User: The target is a VRR-NUC domain-containing protein: MEASFEGFTEEQKEEYKRCARLVHQAFLRAEPISGGFRLYLNAGRPSTDAPVSQVDGRTDFLLTKQDLQSFARLEMKACPFLTLTPAEKQETLILDMVESPEAQGFLQSHLKSYGYL

The starting nanobody, numbered sequentially like the target, is: EVQLVESGGGLVQAGGSLRLFCAASGFTFSTHTDAWLRQAPGKRREWVADIISEELTFYADSVKDRFTISRDNAKNTVSLQMNSLKPEDTAIYFCARREFYRDSSGTVYASSRRYWGQGTQVTVSS

Predicted complex (target, then binder):
């Protein structure tokens, strides 16, 4: 099973890439769930008190629920064997990712390539 | 006592090239993502490029096909090759790092902090 971007417009490819980066920037951790993984994602303002660094100017790192919904829609278009369910819980966004039985193993490899596993 | 130090900035004519370097030290985790950001006079800091792995890089539309992010993990350095420079590329350039932590059960957590360097000035004259 592989992602397919056939049928994406150039606008959709750019939106997908933009959203994928924002999800990665917001990533906190992943947990196994039945049939896949749950990603925990930061929707809040980043901390400003890094020990030796300047203040994190993270306005371009702020993932919105709308961005996550757009990502989920485009990811499922590219990977119709996945079901992605965004949710919001207080100040944390959650993305449940479930693969069909025929695609078993895809999520493990895919998330590992992003450093989530 | 972590540190990121940018270098390689300077004054360059439009159409020219520069290569920026970011030296990292004091970090304890081997897994990390690195980025370049920039802040032009009177503007908010904007993202330029990310590197997650050698095969997974992202670029802002304004620099796509002109800039290349890379890193050398043996030397613990991140680089930004900037070609076909334009006056609008004039800014202070910062590198940033976010570490990933693996606990005893093998679960990967992203650090809540992103570290920044002091920045290096790039000025592109017309």
């Amino acid at each position: 099973m592989e992602a397919s971007f056939e049928g994406f417009t150039e606008e959709q490819k750019e939106e997908y890439k933009r959203c994928a980066r924002l999800v990665h920037q917001a990533f906190l951790r992943a947990e196994p769930i039945s049939g896949g993984f749950r990603l925990y994602l930061n929707a809040g303002r980043p901390s400003t008190d890094a020990p030796v660094s300047q203040v994190d100017g993270r306005t371009d790192f702020l993932l919105t629920k709308q961005d996550l919904q757009s990502f989920a829609r485009l990811e499922m278009k590219a990977c119709p064997f996945l079901t992605l369910t965004p949710a919001e819980k207080q100040e944390t966004l959650i993305l449940d990712m479930v693969e069909s039985p025929e695609a078993q193993g895809f999520l493990q490899s895919h998330l590992k390539s992003y450093g989530y596993l | 006592e972590v540190q990121l130090v940018e270098s390689g900035g300077g004054l360059v004519q439009a159409g020219g090239s520069l290569r920026l370097f970011c030296a990292a030290s004091g970090f304890t985790f081997s897994t990390h993502t690195d980025a370049w950001l920039r802040q032009a006079p009177g503007k908010r800091r904007e993202w330029v490029a990310d590197i997650i792995s050698e095969e997974l890089t992202f670029y802002a539309d304004s620099v796509k096909d002109r800039f290349t992010i890379s890193r050398d993990n043996a030397k613990n350095t991140v680089s930004l090759q900037m070609n076909s420079l334009k006056p609008e590329d004039t800014a202070i350039y910062f590198c940033a790092r976010r570490e990933f932590y693996r606990d005893s059960s093998g679960t990967v957590y992203a650090s809540s902090r992103r570290y920044w360097g002091q920045g290096t000035q790039v000025t592109v004259s017309s």

All structures and outcomes here are computed predictions, and none has been checked by experiment.

In the first round, what do L56F, R102D and R113S do to the binder?

Model: Computed binding goes down sharply. In the starting design, L56 in CDR2 rests against target Y114, while in CDR3, R102 grazes target L117 and R113 grazes target D49, A50 and P51. The variant cannot be placed reliably, so its contacts offer no explanation and no single edit can be blamed. The start remains the running best.

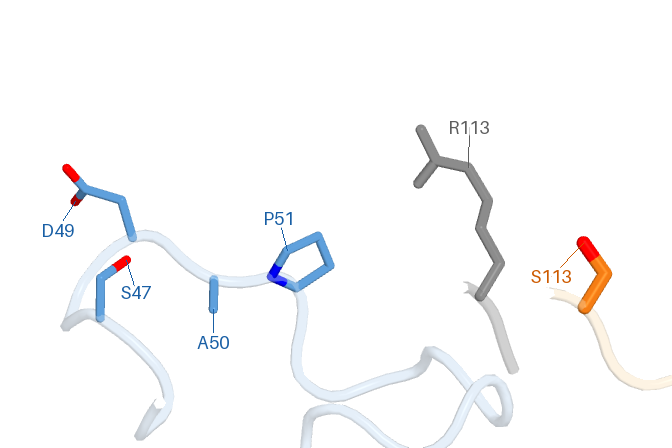
R113S is shown near target D49, A50 and P51, with the old side chain gray, the new one orange and the target's residues blue. Here and below, any dashes link polar atoms that lie close in one sampled model; some don't hold up in repeat predictions, and the text doesn't count them.

User: What about T33L, F58D and R102L?

Model: This is a far poorer predicted binder, and the edits are dropped. Beforehand, T33 in CDR1 touches target H24, and F58 in CDR2 lies against target K17 and R21. Aspartate might seem to suit those positive residues, but it lacks a ring to cover their long carbon stems. That is only a possible cause, since the edits come together and yield no dependable structure.

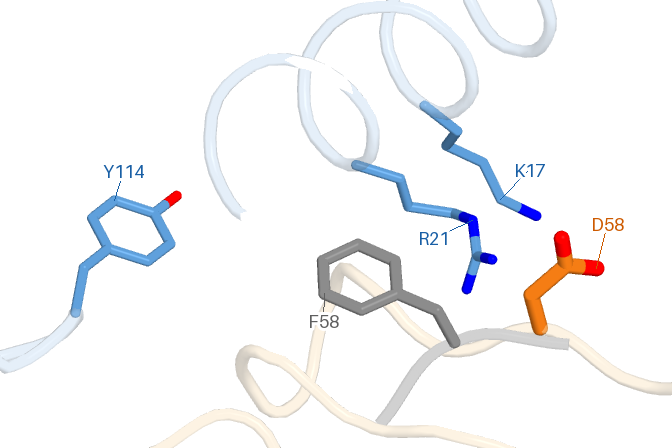
F58D is shown with target K17, R21 and Y114.

User: How do E55S, F58Y and V108I fare?

Model: The modelled interaction gets stronger, and all three edits enter the running best. In CDR3, V108 touches target Y116 and L117; the larger I108 also reaches target F27 and A30, forming a backbone hydrogen bond with the latter. Binder F100 gains contact with target Y116. Y58 keeps the same partners as F58, and position 55 has no lasting contact either way. Fuller hydrophobic packing may help, though no edit is isolated.

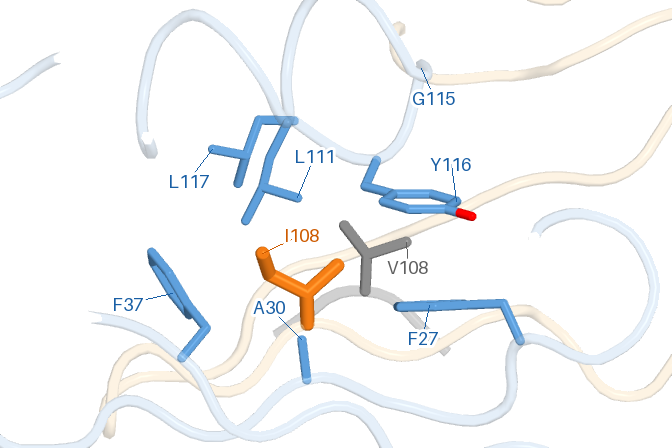
V108I is shown among target F27, A30, Y116 and L117.

User: And Y58F, T107N and I108V on that design?

Model: The result is inferior by the score and is set aside. V108 gives up target F27 and A30, and binder F100 loses target Y116. In CDR3, T107 lies against target R29 and E31, whereas N107 only brushes target A30 and P32. Position 58 keeps its partners, so the looser CDR3 contact is the likelier cause.

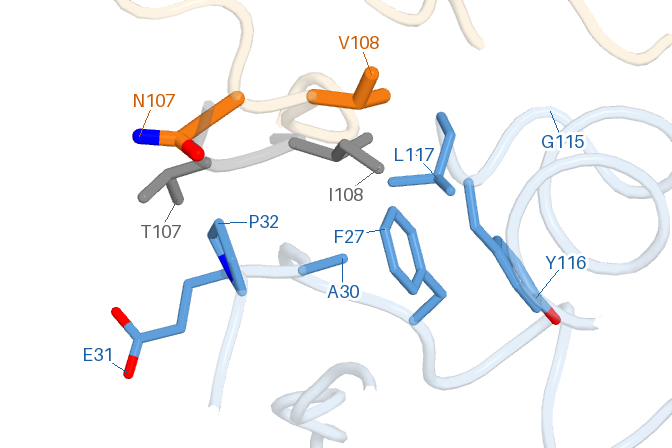
I108V and T107N are shown with target F27, A30, E31, P32 and Y116.

User: What happens with H32D and R114I?

Model: Computed binding goes down, so neither is kept. Position 32 in CDR1 makes no consistent contact before or after. R114 in CDR3 hydrogen-bonds to target Q25, while I114 instead meets target D49, A50 and P51. The binder shifts, gaining contacts with target K17 and R21 but losing the bond from its own D50 to target Q25. Depriving that glutamine of polar partners may outweigh the gains.

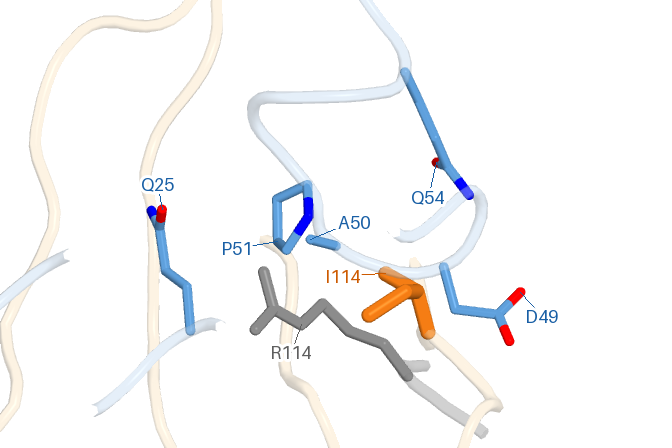
R114I is shown with target Q25, D49, A50 and P51.

User: The next round brings R102Y and A110L. What follows?

Model: The modelled interaction gets much weaker, and the running best stands. There, R102 leans on target L117, and A110 in CDR3 sits against target F27 and L28, with a backbone hydrogen bond to L28. Such close pairing with a target strand may leave little room for leucine. The variant has no trustworthy placement, however, and R102Y could contribute.

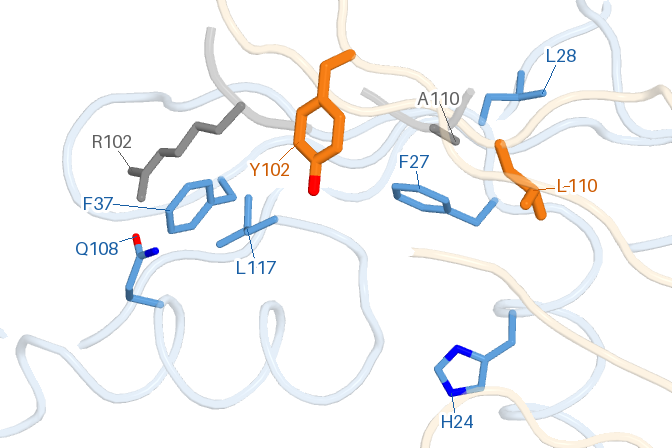
A110L and R102Y are shown with target F27, L28 and L117.

User: What does I52P do alone?

Model: It makes this design a far poorer predicted binder and is not kept. I52 in CDR2 touches target H24 and Y114. Proline shortens the side chain's reach and restricts the backbone, which this version of the binder may accommodate badly. With no reliable model of the complex, the contacts cannot settle the cause.

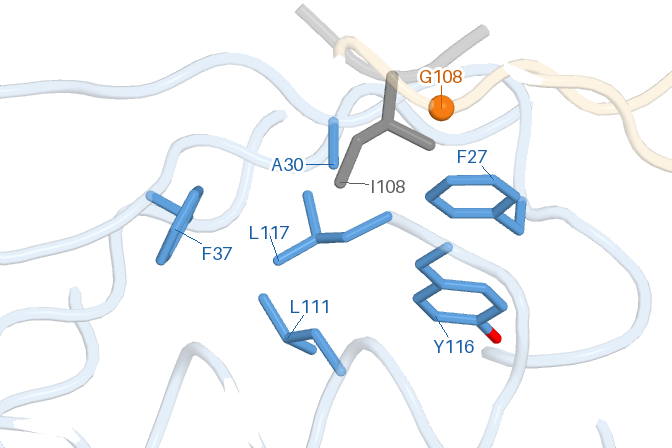
I108G, from the round that follows, is shown with target F27, A30, Y116 and L117.

User: How about T31W, D50Y and I108G?

Model: Computed binding falls steeply, no convincing complex emerges, and the edits are discarded. In the running best, T31 in CDR1 touches target G115, Y116 and L117, and D50 in CDR2 forms a salt bridge with target R21 and a hydrogen bond with target Q25. Tryptophan adds bulk, tyrosine removes the charge, and glycine strips away the hydrophobic side chain at 108. Any of these could matter.

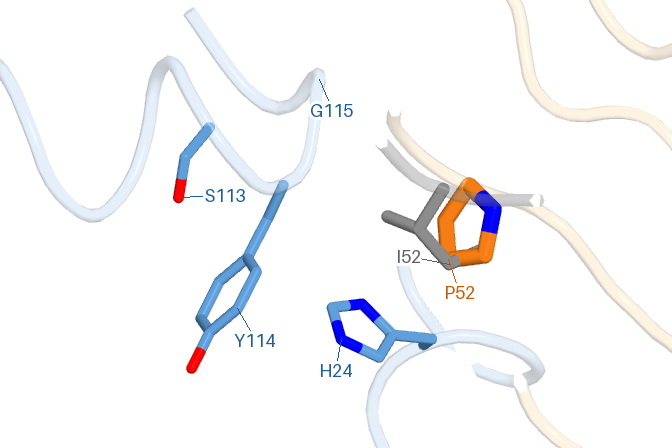
I52P, from the preceding round, is shown with target H24, S113 and Y114.

User: What comes of I52L, Y58F and F100T?

Model: This variant is far inferior by the score and goes no further. F100 in CDR3 lies against target F27, G115 and Y116, a largely aromatic patch that a small threonine would probably cover poorly. Leucine also changes the branching at 52, beside target H24 and Y114. The new binding arrangement is too uncertain to separate these effects from that of Y58F.

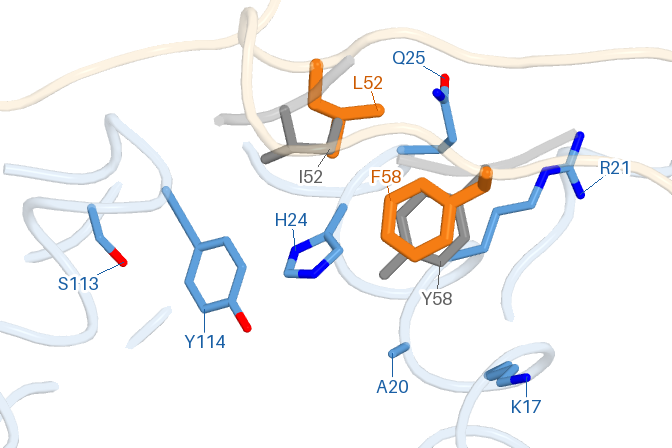
Y58F and I52L are shown with target K17, R21, H24 and Y114.

User: And Y58F paired with T33D?

Model: The pair gives a better predicted binder, which becomes the running best. Where T33 simply touches target H24, D33 also hydrogen-bonds to it, and binder R98 in CDR3 gains bonds to that histidine's side chain and backbone. F58 retains target K17 and R21 and adds A20. A carboxylate is a good partner for histidine, so the polar network plausibly helps, although the edits share the credit.

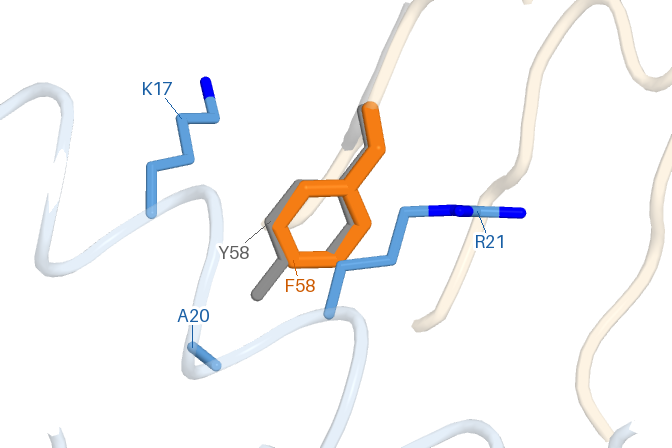
Y58F is shown beside target K17, A20 and R21.

User: What is the effect of F100I, I108V and A110P?

Model: The modelled interaction becomes far weaker, and none is carried forward. Proline has no amide hydrogen, so it could disrupt the backbone pairing between binder A110 and target L28. The other edits shrink side chains that meet target F27 and Y116. Both explanations are inferences, as the variant finds no dependable position on the target.

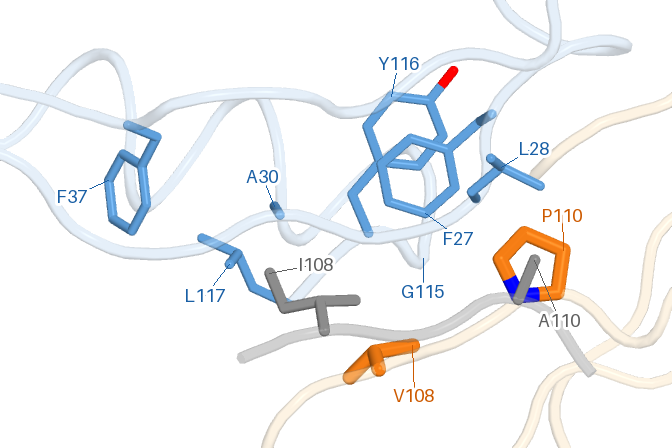
I108V and A110P are shown with target F27, L28, A30 and Y116.

User: What about S53K, F100L and I108V?

Model: Computed binding is about the same, so the running best stays. S53 in CDR2 hydrogen-bonds to the backbone of target S113, while K53 lies against target Y114 and G115. L100 loses steady contact, and V108 keeps only target Y116 and L117. The binder shifts, bringing its framework A35 and L37 onto target F61, which may offset the losses.

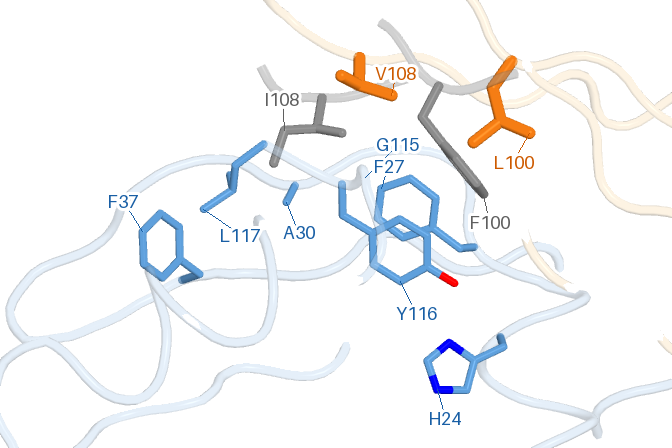
I108V and F100L are shown with target F27, A30, Y116 and L117.

User: And I108V by itself?

Model: It is roughly level by the score, and I108 is retained. Valine again loses target F27 and A30. As the binder shifts, D33 loses its bond to target H24, but framework L37 meets target D60 and F61, and framework R45 forms a salt bridge with target D60. Isoleucine's extra contacts thus bring no clear advantage here, a reason for caution in crediting it with the earlier gain.

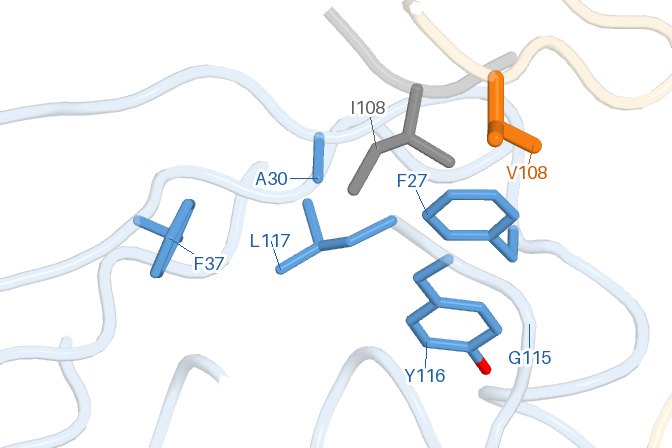
I108V is shown among target F27, A30, Y116 and L117.

User: How does a round with T31S and T57D turn out?

Model: The modelled interaction is essentially unchanged, and neither edit is adopted. T31 skims target G115 and L117, and S31 stays similarly peripheral. Position 57 in CDR2 only grazes target K17 with either side chain, so the added negative charge seems to find little use.

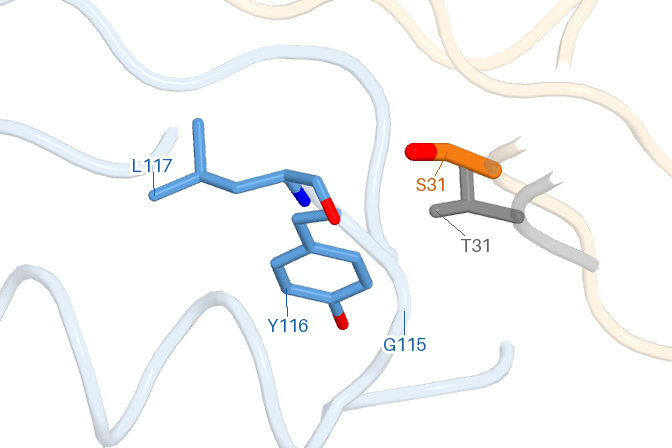
T31S is shown near target G115, Y116 and L117.

User: What does I108Y do?

Model: It yields a poorer predicted binder, so isoleucine stays. I108 fits against target F27, A30, Y116 and L117, whereas Y108 touches only target G115 and lacks the backbone bond to target A30. The binder moves, and despite new framework contacts with target D60, its R102 and T107 lose target L117 and R29, respectively. The large ring probably fits badly where a compact, branched side chain sits well.

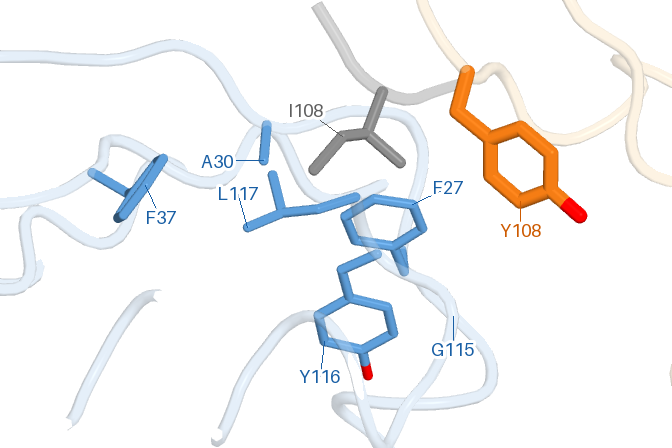
I108Y is shown with target F27, A30, G115 and Y116.

User: What does I52P do on the present running best?

Model: Computed binding goes up, and P52 is carried forward. Like isoleucine, it touches target H24 and Y114. Binder T31 gains a hydrogen bond to the backbone of target G115, and binder F58 reaches target H24, although D50 loses its salt bridge to target R21 and R114 its bond to target Q25. The same edit fares very badly alongside T33 and Y58, so its effect appears to depend on D33, F58 or both, which contact the same target helix.

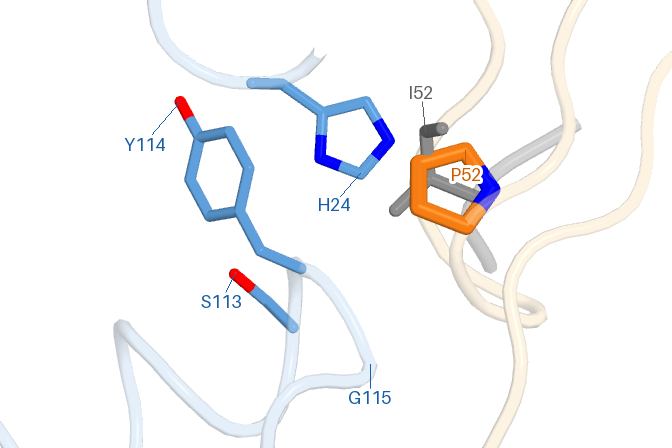
I52P is shown beside target H24, S113, Y114 and G115.

User: What about R98N with I108F?

Model: The design is far inferior by the score, and both edits are dropped. R98 hydrogen-bonds to the backbone of target H24, Q25 and F27, a span that the shorter asparagine is unlikely to cover. Phenylalanine at 108 may share tyrosine's difficulty in fitting. Without a credible structure, the blame cannot be divided.

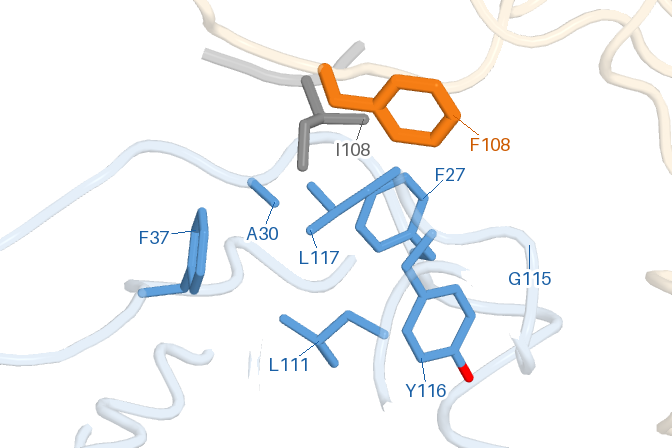
I108F is shown among target F27, A30, Y116 and L117.

User: And L56R?

Model: The modelled interaction gets much weaker, so leucine stays. L56 rests on target Y114, while R56 finds no stable partner. Binder T31 and T57 lose their hydrogen bonds to target G115 and K17, and F58 leaves target H24. The links from binder D50 to target R21 and from binder R114 to target Q25 return without making up the difference. This suggests that a nonpolar neighbour suits the target's tyrosine ring better than a flexible, charged one.

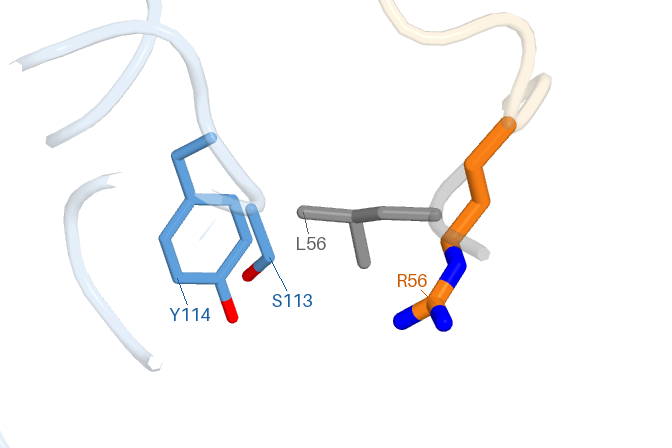
L56R is shown beside target S113 and Y114.

User: Which design is best overall?

Model: The one carrying T33D, I52P, E55S and V108I is a far better predicted binder than the start, with moderate confidence in its modelled interface.

Its sequence is: EVQLVESGGGLVQAGGSLRLFCAASGFTFSTHDDAWLRQAPGKRREWVADIPSESLTFYADSVKDRFTISRDNAKNTVSLQMNSLKPEDTAIYFCARREFYRDSSGTIYASSRRYWGQGTQVTVSS

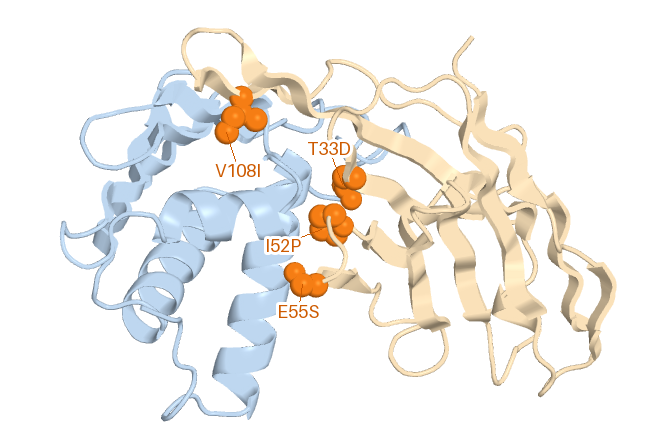
The whole final complex is shown with the target pale blue, the binder pale orange and the side chains that differ from the start as orange spheres.

User: What does this target want from a binder?

Model: Along the target helix from K17 to Q25, the predictions favor an aromatic ring at binder position 58 and hydrogen-bonding partners at D33, D50 and R98. Beside target Y114 they favor the binder's nonpolar L56 and P52, with proline helping only in the design that has D33 and F58.

At the patch around target F27, A30, Y116 and L117, they favor a branched hydrophobic residue at binder position 108, either isoleucine or valine. Binder F100 adds aromatic cover, though leucine is tolerated in one combination, and the small A110 pairs with the backbone of target L28.

The clearest things to avoid in the binder are arginine at 56 and tyrosine at 108. With less certainty, because the edits come in groups, the predictions also disfavor glycine or phenylalanine at 108, leucine or proline at 110, aspartate at 58, and giving up the charged side chains at 50 and 98.